# Fitting an antibody Fv to a mixed-charge face of Paramecium ATG5

The site on the Paramecium autophagy protein ATG5 (UblB domain-containing) posed an awkward chemical problem: greasy and aromatic side chains lay among acids and lysines. A binder had to cover the former without stranding the latter away from water. No binding was measured; the structures were computed and every outcome was inferred from them.

Target sequence: MDDLSTIVEPISTLQKITFGEKFAEYQVLRCNHPGFLPLIIQIEALITGGCQMWFKMYLHQEILVGHLRDFLRKMLQNRFANIAQYKDNIALVVSDFIIIKFDVPLNEIYQKKAEKDGWLYITIAYDYQK

Starting Fv: VH: EVQLVESGGGLVQPGKSLKLSCEASGFTFSNSNMHWVRQAPGRGLESVAYIFFNGISTKYADAVKGRFTVSRDNAKNLLFLQMNILKSEDTAMYYCARIRDNKNYWGQGTMVTVSS VL: DIQMTQSPSSLPASLGDRVTINCQASQDIDEDLNWYQQKPGKAPKLLIYYANRLADGVPSRFSGSGSGRDSSFTISSLESEDIGSYYCQQVEELPLTFGPGTKLEIK

The two are predicted to dock like this:
């Protein structure tokens, strides 16, 4: 159960999970593990080489956003062979916009951008440049 | 081809209600956050409402809070704006939009006129 | 809410001119800023996102710059098809907010 970073599911299954179910899980986390934040990581189809997918993470609120980015890039590179050559083009997107501040604690993003279910939704996307 | 098609606009008296719809195609609507943006004749653009991709979070402009409700039906690729207690200052072209990076799509708009 | 201002509000210009439009935010928005073109009777069209990135299919004569509170948008050589209104929009926090617009006209 605790190795949620390796469980990857089609995005359609995320959308079947109700607000109440996600909020209840958030409430349990708040009680049992103060200082940890619930994240839903969504992976764009270009990254997976197939369909859009998602998984959950629980991370300490003081982890720097840059450390999270580097961890996600490496984890996905190990899981999806097609992204090894494009890793520097992989960006984190929150609320539809690329994160450009990496020297801040995760909690700073969470307080601004978490949704009403208590979860911070981060999309891993391909960043196109000219 | 991405398309966003608004409908449901028209002439309505103050105090009455109107429901706008937006039909989306050409992208995965069910994982896209959506916006309603309006523009009064001869005026600038104004955000009206926002809804998260699974509907759990919404945000409204102060001028419409308590009167307008945004909702979505992901199975049908539909976005809605329920407008209650309409006022003359709500007269505007209403756009549905997806605002993300370079994946920024707008419909052609539907006109709402609130006049006695 | 983050308030956005634009200057100038109206900008008469000649074909071939270099045109610059400025946008200011009431607080730091980093590079979370879009620029739109709107022609009469049409929906807005994205030109620039993240302050300085061209949207797909947008000619290279359009550019943007800036960070923090101050941003600018430039057309290097005005063409007749560039007539219309231009809006900045902050995308740092909800509600997303637009500048009041700049009407670009031919002298």
């Amino acid at each position: 159960m605790d190795d949620l970073s390796t469980i990857v599911e089609p995005i359609s299954t995320l959308q079947k999970i109700t607000f109440g179910e996600k909020f209840a899980e958030y409430q349990v986390l708040r009680c049992n593990h103060p200082g940890f934040l619930p994240l839903i990581i969504q992976i764009e189809a270009l990254i997976t080489g197939g369909c859009q997918m998602w998984f959950k993470m629980y991370l300490h609120q003081e982890i720097l956003v840059g450390h999270l980015r580097d961890f996600l890039r490496k984890m996905l590179q190990n899981r999806f062979a097609n992204i090894a050559q494009y890793k520097d083009n992989i960006a984190l997107v929150v609320s539809d916009f690329i994160i450009i501040k990496f020297d801040v604690p995760l909690n700073e993003i969470y307080q601004k951008k978490a949704e009403k279910d208590g979860w911070l939704y981060i999309t891993i996307a391909y960043d196109y440049q000219k | 081809e991405v398309q966003l098609v608004e409908s449901g606009g028209g002439l309505v008296q103050p105090g009455k209600s109107l429901k706008l719809s937006c039909e989306a195609s050409g992208f995965t609507f069910s994982n896209s956050n959506m916006h309603w943006v309006r523009q009064a004749p001869g005026r600038g653009l104004e955000s009206v409402a926002y809804i998260f991709f699974n509907g759990i979070s919404t945000k409204y402009a102060d001028a419409v809070k308590g009167r307008f409700t945004v909702s979505r039906d992901n199975a049908k690729n539909l976005l809605f704006l329920q407008m209650n207690i309409l006022k003359s200052e709500d007269t505007a072209m209403y756009y549905c939009a997806r605002i993300r990076d370079n994946k920024n799509y707008w419909g052609q708009g539907t006109m709402v006129t609130v006049s006695s | 809410d983050i308030q956005m201002t634009q200057s100038p509000s109206s900008l008469p210009a000649s074909l071939g001119d270099r045109v610059t439009i400025n946008c200011q935010a009431s607080q730091d928005i980093d590079e979370d800023l879009n620029w739109y073109q709107q022609k009469p009777g049409k929906a807005p069209k994205l030109l620039i996102y993240y302050a300085n990135r061209l949207a797909d299919g947008v000619p290279s004569r359009f550019s943007g710059s800036g960070s923090g509170r101050d941003s600018s948008f430039t057309i290097s050589s005005l063409e007749s098809e560039d007539i219309g209104s231009y809006y900045c929009q902050q995308v740092e926090e909800l509600p997303l907010t637009f500048g009041p617009g700049t009407k670009l006209e031919i002298k």

Numbering is sequential along each chain, not a standard antibody scheme. Binder residues are marked heavy or light, and unmarked residues are the target's.

## CDR-H2 and CDR-H3

The first trial, heavy F52R, replaced a ring that lay against E115 and Y121. Judged against the starting design, the predicted hold was much looser. No reliable pose emerged, suggesting that a flexible cation was a poor substitute for the ring, even beside an acid.

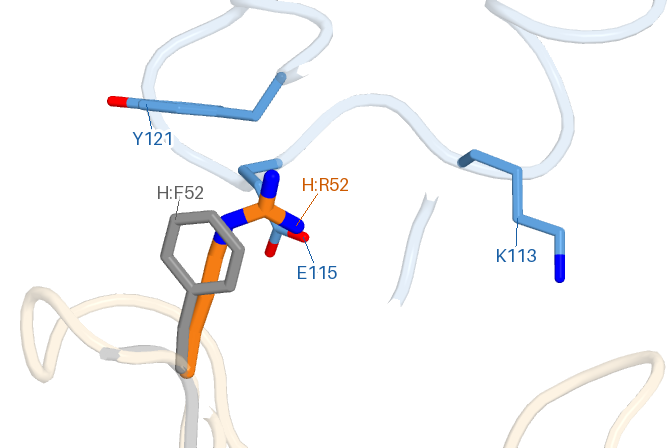
Heavy F52R overlaid on the earlier pose by K113, E115 and Y121, with the old side chain gray, the new one orange and target residues blue. Here and below, any dashes link polar atoms that lie close in one sampled model; the description keeps to bonds found in a majority of the models.

Heavy D101V replaced an acid that only grazed D96, F97 and I98. The variant was predicted to bind better and became the current lead. The valine nestled against V93, F97 and I98 and made a backbone-to-backbone hydrogen bond with D96, while heavy R100 gained a salt bridge to D96 and a hydrogen bond to T123. Presumably, hydrocarbon suited this greasy patch better than a carboxylate next to another acid.

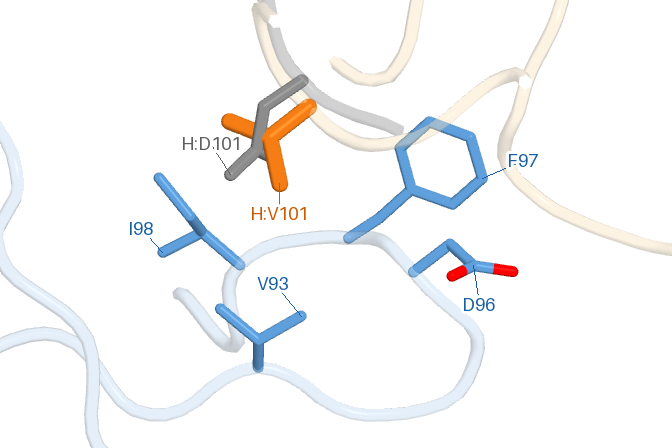
Heavy D101V with V93, D96, F97 and I98.

## Around the target's F97 strand and Y121

In light D30Y/L96S, the aspartate had touched I100 and paired with K101, and the leucine had rested on F97. By the model's reckoning, this was a weaker binder than the current lead. The tyrosine lay against I100 and K101 without the salt bridge, and the serine made no lasting contact. Either loss could have been responsible.

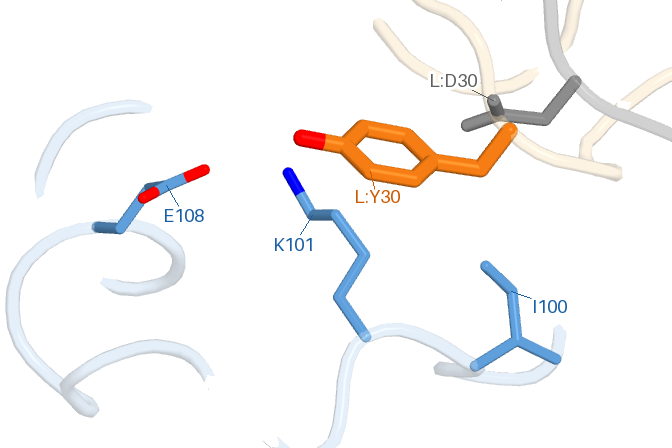
Light D30Y with I100, K101 and E108.

Heavy F52Y/I56T/I99M changed the ring on E115 and Y121, an isoleucine on F19, E115 and D117, and another that brushed D96 and F97. It would seem that this left affinity far lower. The model could not place the variant convincingly. Added hydroxyls may have spoiled the CDR-H2 packing, but no replacement was isolated.

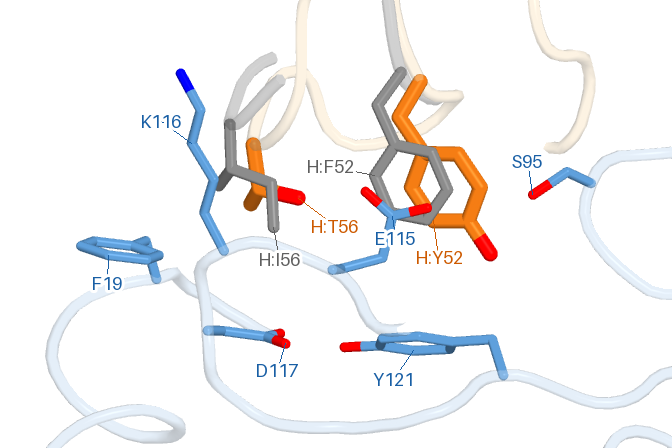
Heavy I56T and F52Y with F19, S95, E115, K116, D117 and Y121.

Heavy I99L/R100N/V101I altered that same marginal isoleucine, the arginine bonded to D96 and T123, and the valine on V93, F97 and I98. Much predicted affinity was lost. The leucine hardly reached F97, the asparagine hydrogen-bonded to D96 but offered no charge pairing, and the new isoleucine held only I98. The loop's polar and greasy anchors had apparently weakened together.

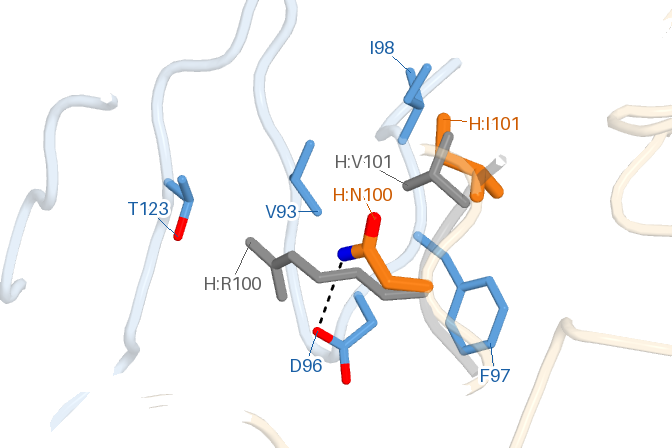
Heavy V101I and R100N with V93, D96, F97, I98 and T123.

Heavy N31Y replaced an asparagine that touched I11 and hydrogen-bonded to Q42. Against the current lead, the modelled hold was neither firmer nor looser, so the asparagine stayed. The ring spread over I11, Q15 and Q52, perhaps just making up for the lost hydrogen bond.

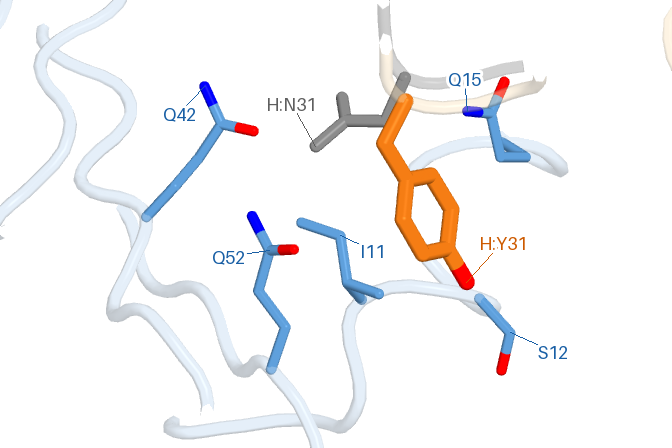
Heavy N31Y with I11, S12, Q15, Q42 and Q52.

Heavy F52R was then tried on the current lead, whose phenylalanine still met E115 and Y121. This variant probably bound far worse. Again there was no dependable pose, consistent with a need for the ring.

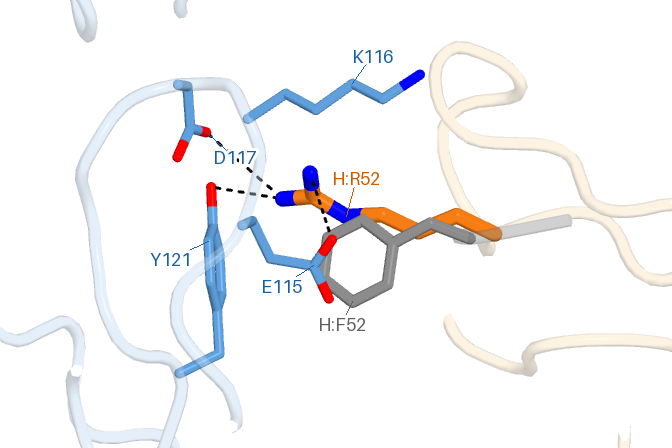
Heavy F52R with E115, K116, D117 and Y121.

The next trial combined heavy N33Y with light Y50L/L54F. The asparagine had hydrogen-bonded to D96, the tyrosine had covered I98 and I100 while bonding to the I98 backbone, and the leucine's backbone had bonded to Q129. The model reckoned this a much weaker binder. Heavy Y33 lay against S95 and D96, light L50 kept the greasy contacts, and light F54 kept the backbone bond. The hydrogen bonds lost at heavy 33 and light 50 were plausible culprits.

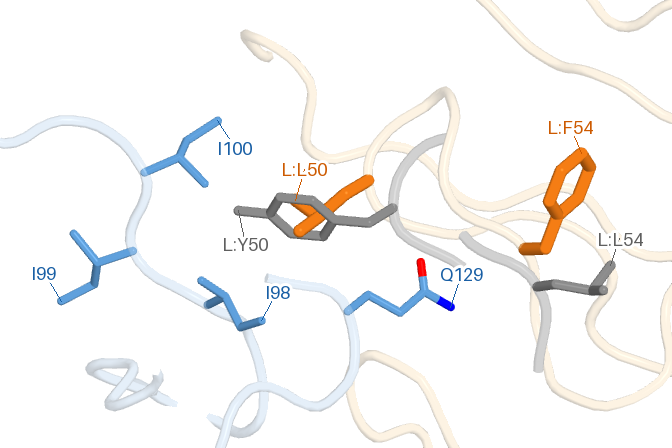
Light Y50L and L54F with I98, I99, I100 and Q129.

## The charged edges

Heavy N54D/I99M came with light E92Y. The asparagine had skimmed K22, D117 and Y121, the isoleucine had skimmed D96 and F97, and the glutamate's backbone had bonded to K113. Affinity appeared higher in the model, and all three replacements entered the current lead. The methionine reached F97, the tyrosine kept the backbone bond, and light E31 gained a salt bridge to K101. Heavy D54, however, sat near the like charge of D117. Fuller coverage of F97 may have helped, though the credit could not be divided.

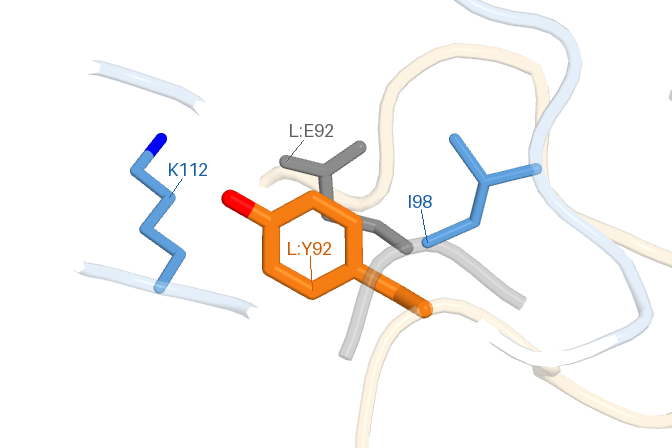
Light E92Y with I98 and K112.

Light R53N removed an arginine that touched I99 and Q129 and paired with D127. Predicted affinity fell sharply as a result. The asparagine found no stable partner, and light Y50 lost its bond to the I99 backbone. This edge seemed to need both reach and positive charge.

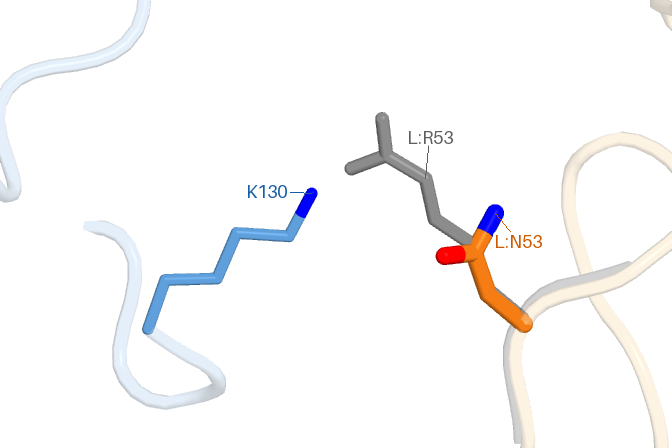
Light R53N near K130, with the old binder overlaid on the new pose.

Light D56Y replaced an aspartate that only brushed Y128. Compared with the current lead, the predicted grip was much looser. The tyrosine made no persistent contact, while heavy M99 left F97 and light E31 lost K101. The local contacts did not explain so large a drop.

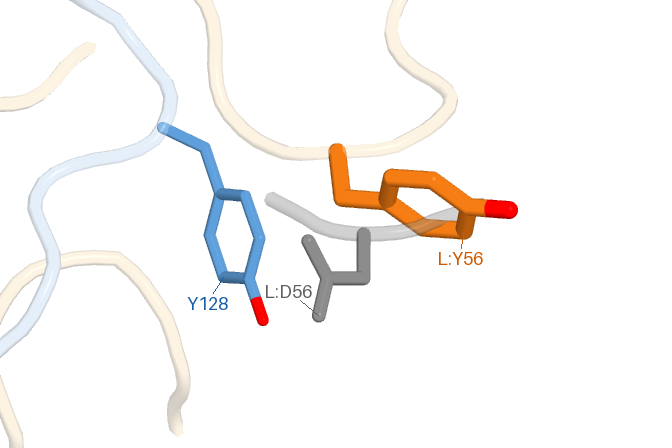
Light D56Y with Y128.

Heavy N31D/F52R was combined with light D56Y, changing the residues that had touched I11, lain on E115 and Y121, and grazed Y128, respectively. The variant was expected to bind far worse. In a shifted pose, heavy D31 approached the acidic E44 and light Y56 met Q129. Heavy R52 formed salt bridges with E115 and D117 but also neared K22. Those bridges did not rescue a design carrying two replacements that had each fared badly alone.

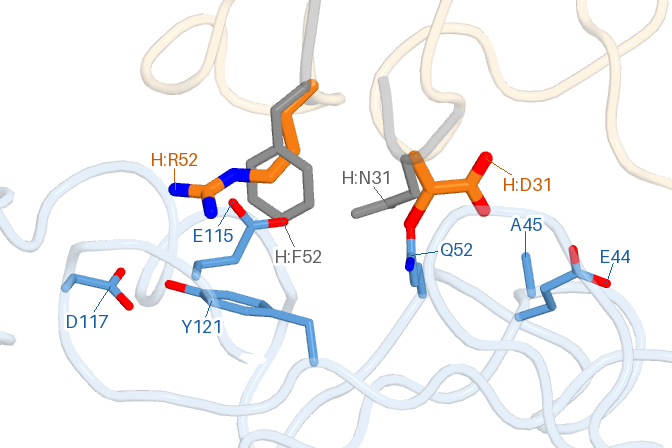
Heavy N31D and F52R with E44, A45, Q52, E115, D117 and Y121, the old binder overlaid on the new pose.

## The rim and the light-chain approach to F97

Heavy S57T added a methyl group to a serine in faint contact with E115 and K116. By the model's estimate, it was a far weaker binder than the current lead. No trustworthy pose formed. Branching may have crowded the loop, but that was conjecture.

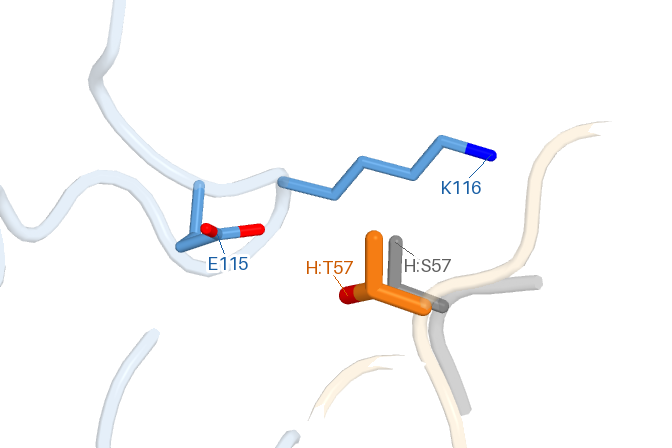
Heavy S57T with E115 and K116.

Heavy N31I replaced the asparagine lying against I11. This seemed to leave predicted affinity much lower. The isoleucine touched I11 and Q15, while light D32 lost I98 and light Y50 lost its backbone partner. Since tyrosine had been tolerated on an earlier lead, size alone was an unlikely cause, and the local contacts gave no clear answer.

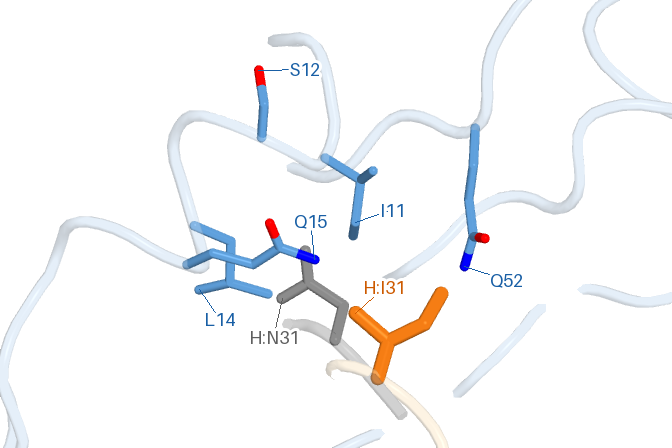
Heavy N31I with I11, S12, L14, Q15 and Q52.

Heavy N102E and light D32N changed an asparagine resting on Y128 and an aspartate resting on I98. Predicted affinity was gained, and the pair joined the current lead. Both new residues made only glancing contact, the glutamate with Y128 and the asparagine with F97, I98 and I99, while heavy S57 settled on K116. Removing a charge beside the greasy strand may have helped, but neither replacement was tested alone.

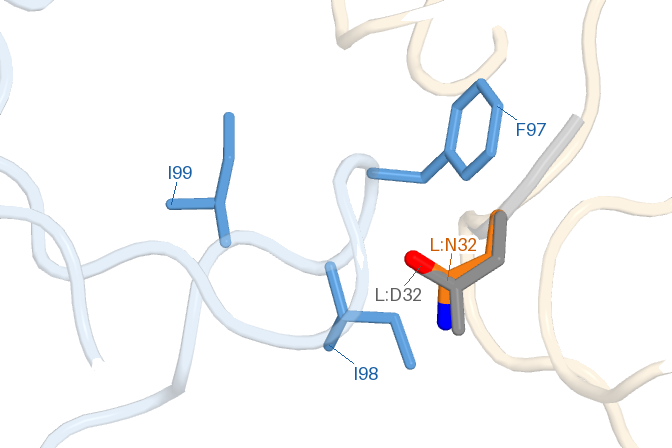
Light D32N with F97, I98 and I99.

Light V91D/Y92T replaced a valine on F97 and the tyrosine whose backbone bonded to K113. Judged against the current lead, the computed hold was far looser. Both contacts survived, but heavy M99 lost F97 and heavy R100 lost its salt bridge to D96. A carboxylate against an aromatic ring was the likelier offender, though the threonine could have contributed.

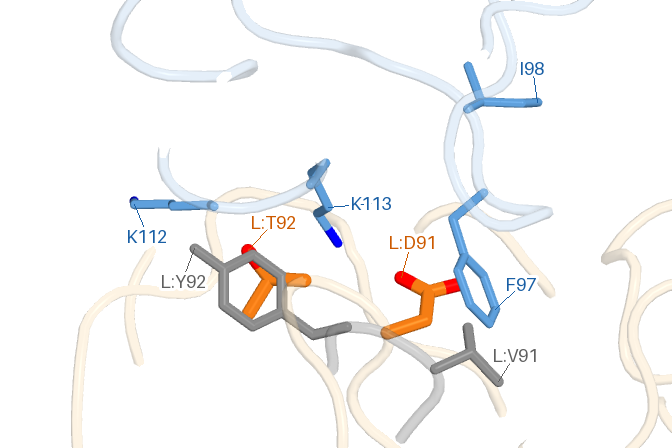
Light Y92T and V91D with F97, I98, K112 and K113.

## The whole interface

The best design carried heavy N54D/I99M/D101V/N102E and light D32N/E92Y. It was predicted to bind far better than the start, with a confidently modelled interface.

Final Fv: VH: EVQLVESGGGLVQPGKSLKLSCEASGFTFSNSNMHWVRQAPGRGLESVAYIFFDGISTKYADAVKGRFTVSRDNAKNLLFLQMNILKSEDTAMYYCARMRVEKNYWGQGTMVTVSS VL: DIQMTQSPSSLPASLGDRVTINCQASQDIDENLNWYQQKPGKAPKLLIYYANRLADGVPSRFSGSGSGRDSSFTISSLESEDIGSYYCQQVYELPLTFGPGTKLEIK

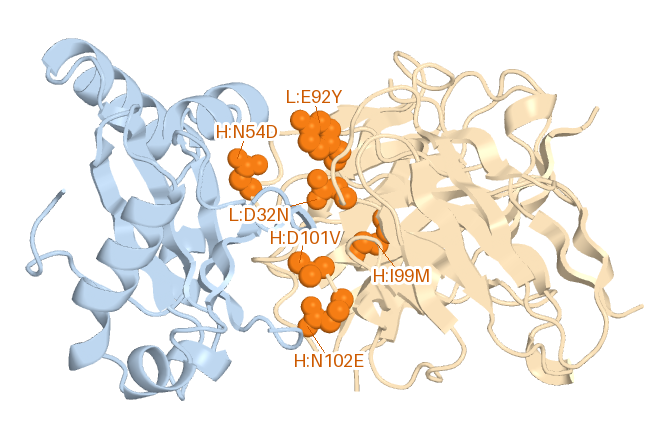
The final complex, with the target pale blue, the binder pale orange and side chains that differ from the start as orange spheres.

The predictions favored a nonpolar cover over F97, supplied by heavy M99 and V101 and light V91 and L96. Only heavy D101V was shown to help on its own. They also favored phenylalanine at heavy 52 against Y121, with heavy F53 alongside and heavy I56 on F19. Around these, the preferred designs kept arginines at heavy 100 and light 53 for D96 and D127, an acid at light 31 for K101, and hydrogen-bonding side chains at heavy 33 and light 50.

They disfavored acids against the greasy strand and arginine at heavy 52. Threonine at heavy 57, isoleucine at heavy 31 and tyrosine at light 56 also fared badly, so the predictions favored caution even at rim positions that scarcely touched the target.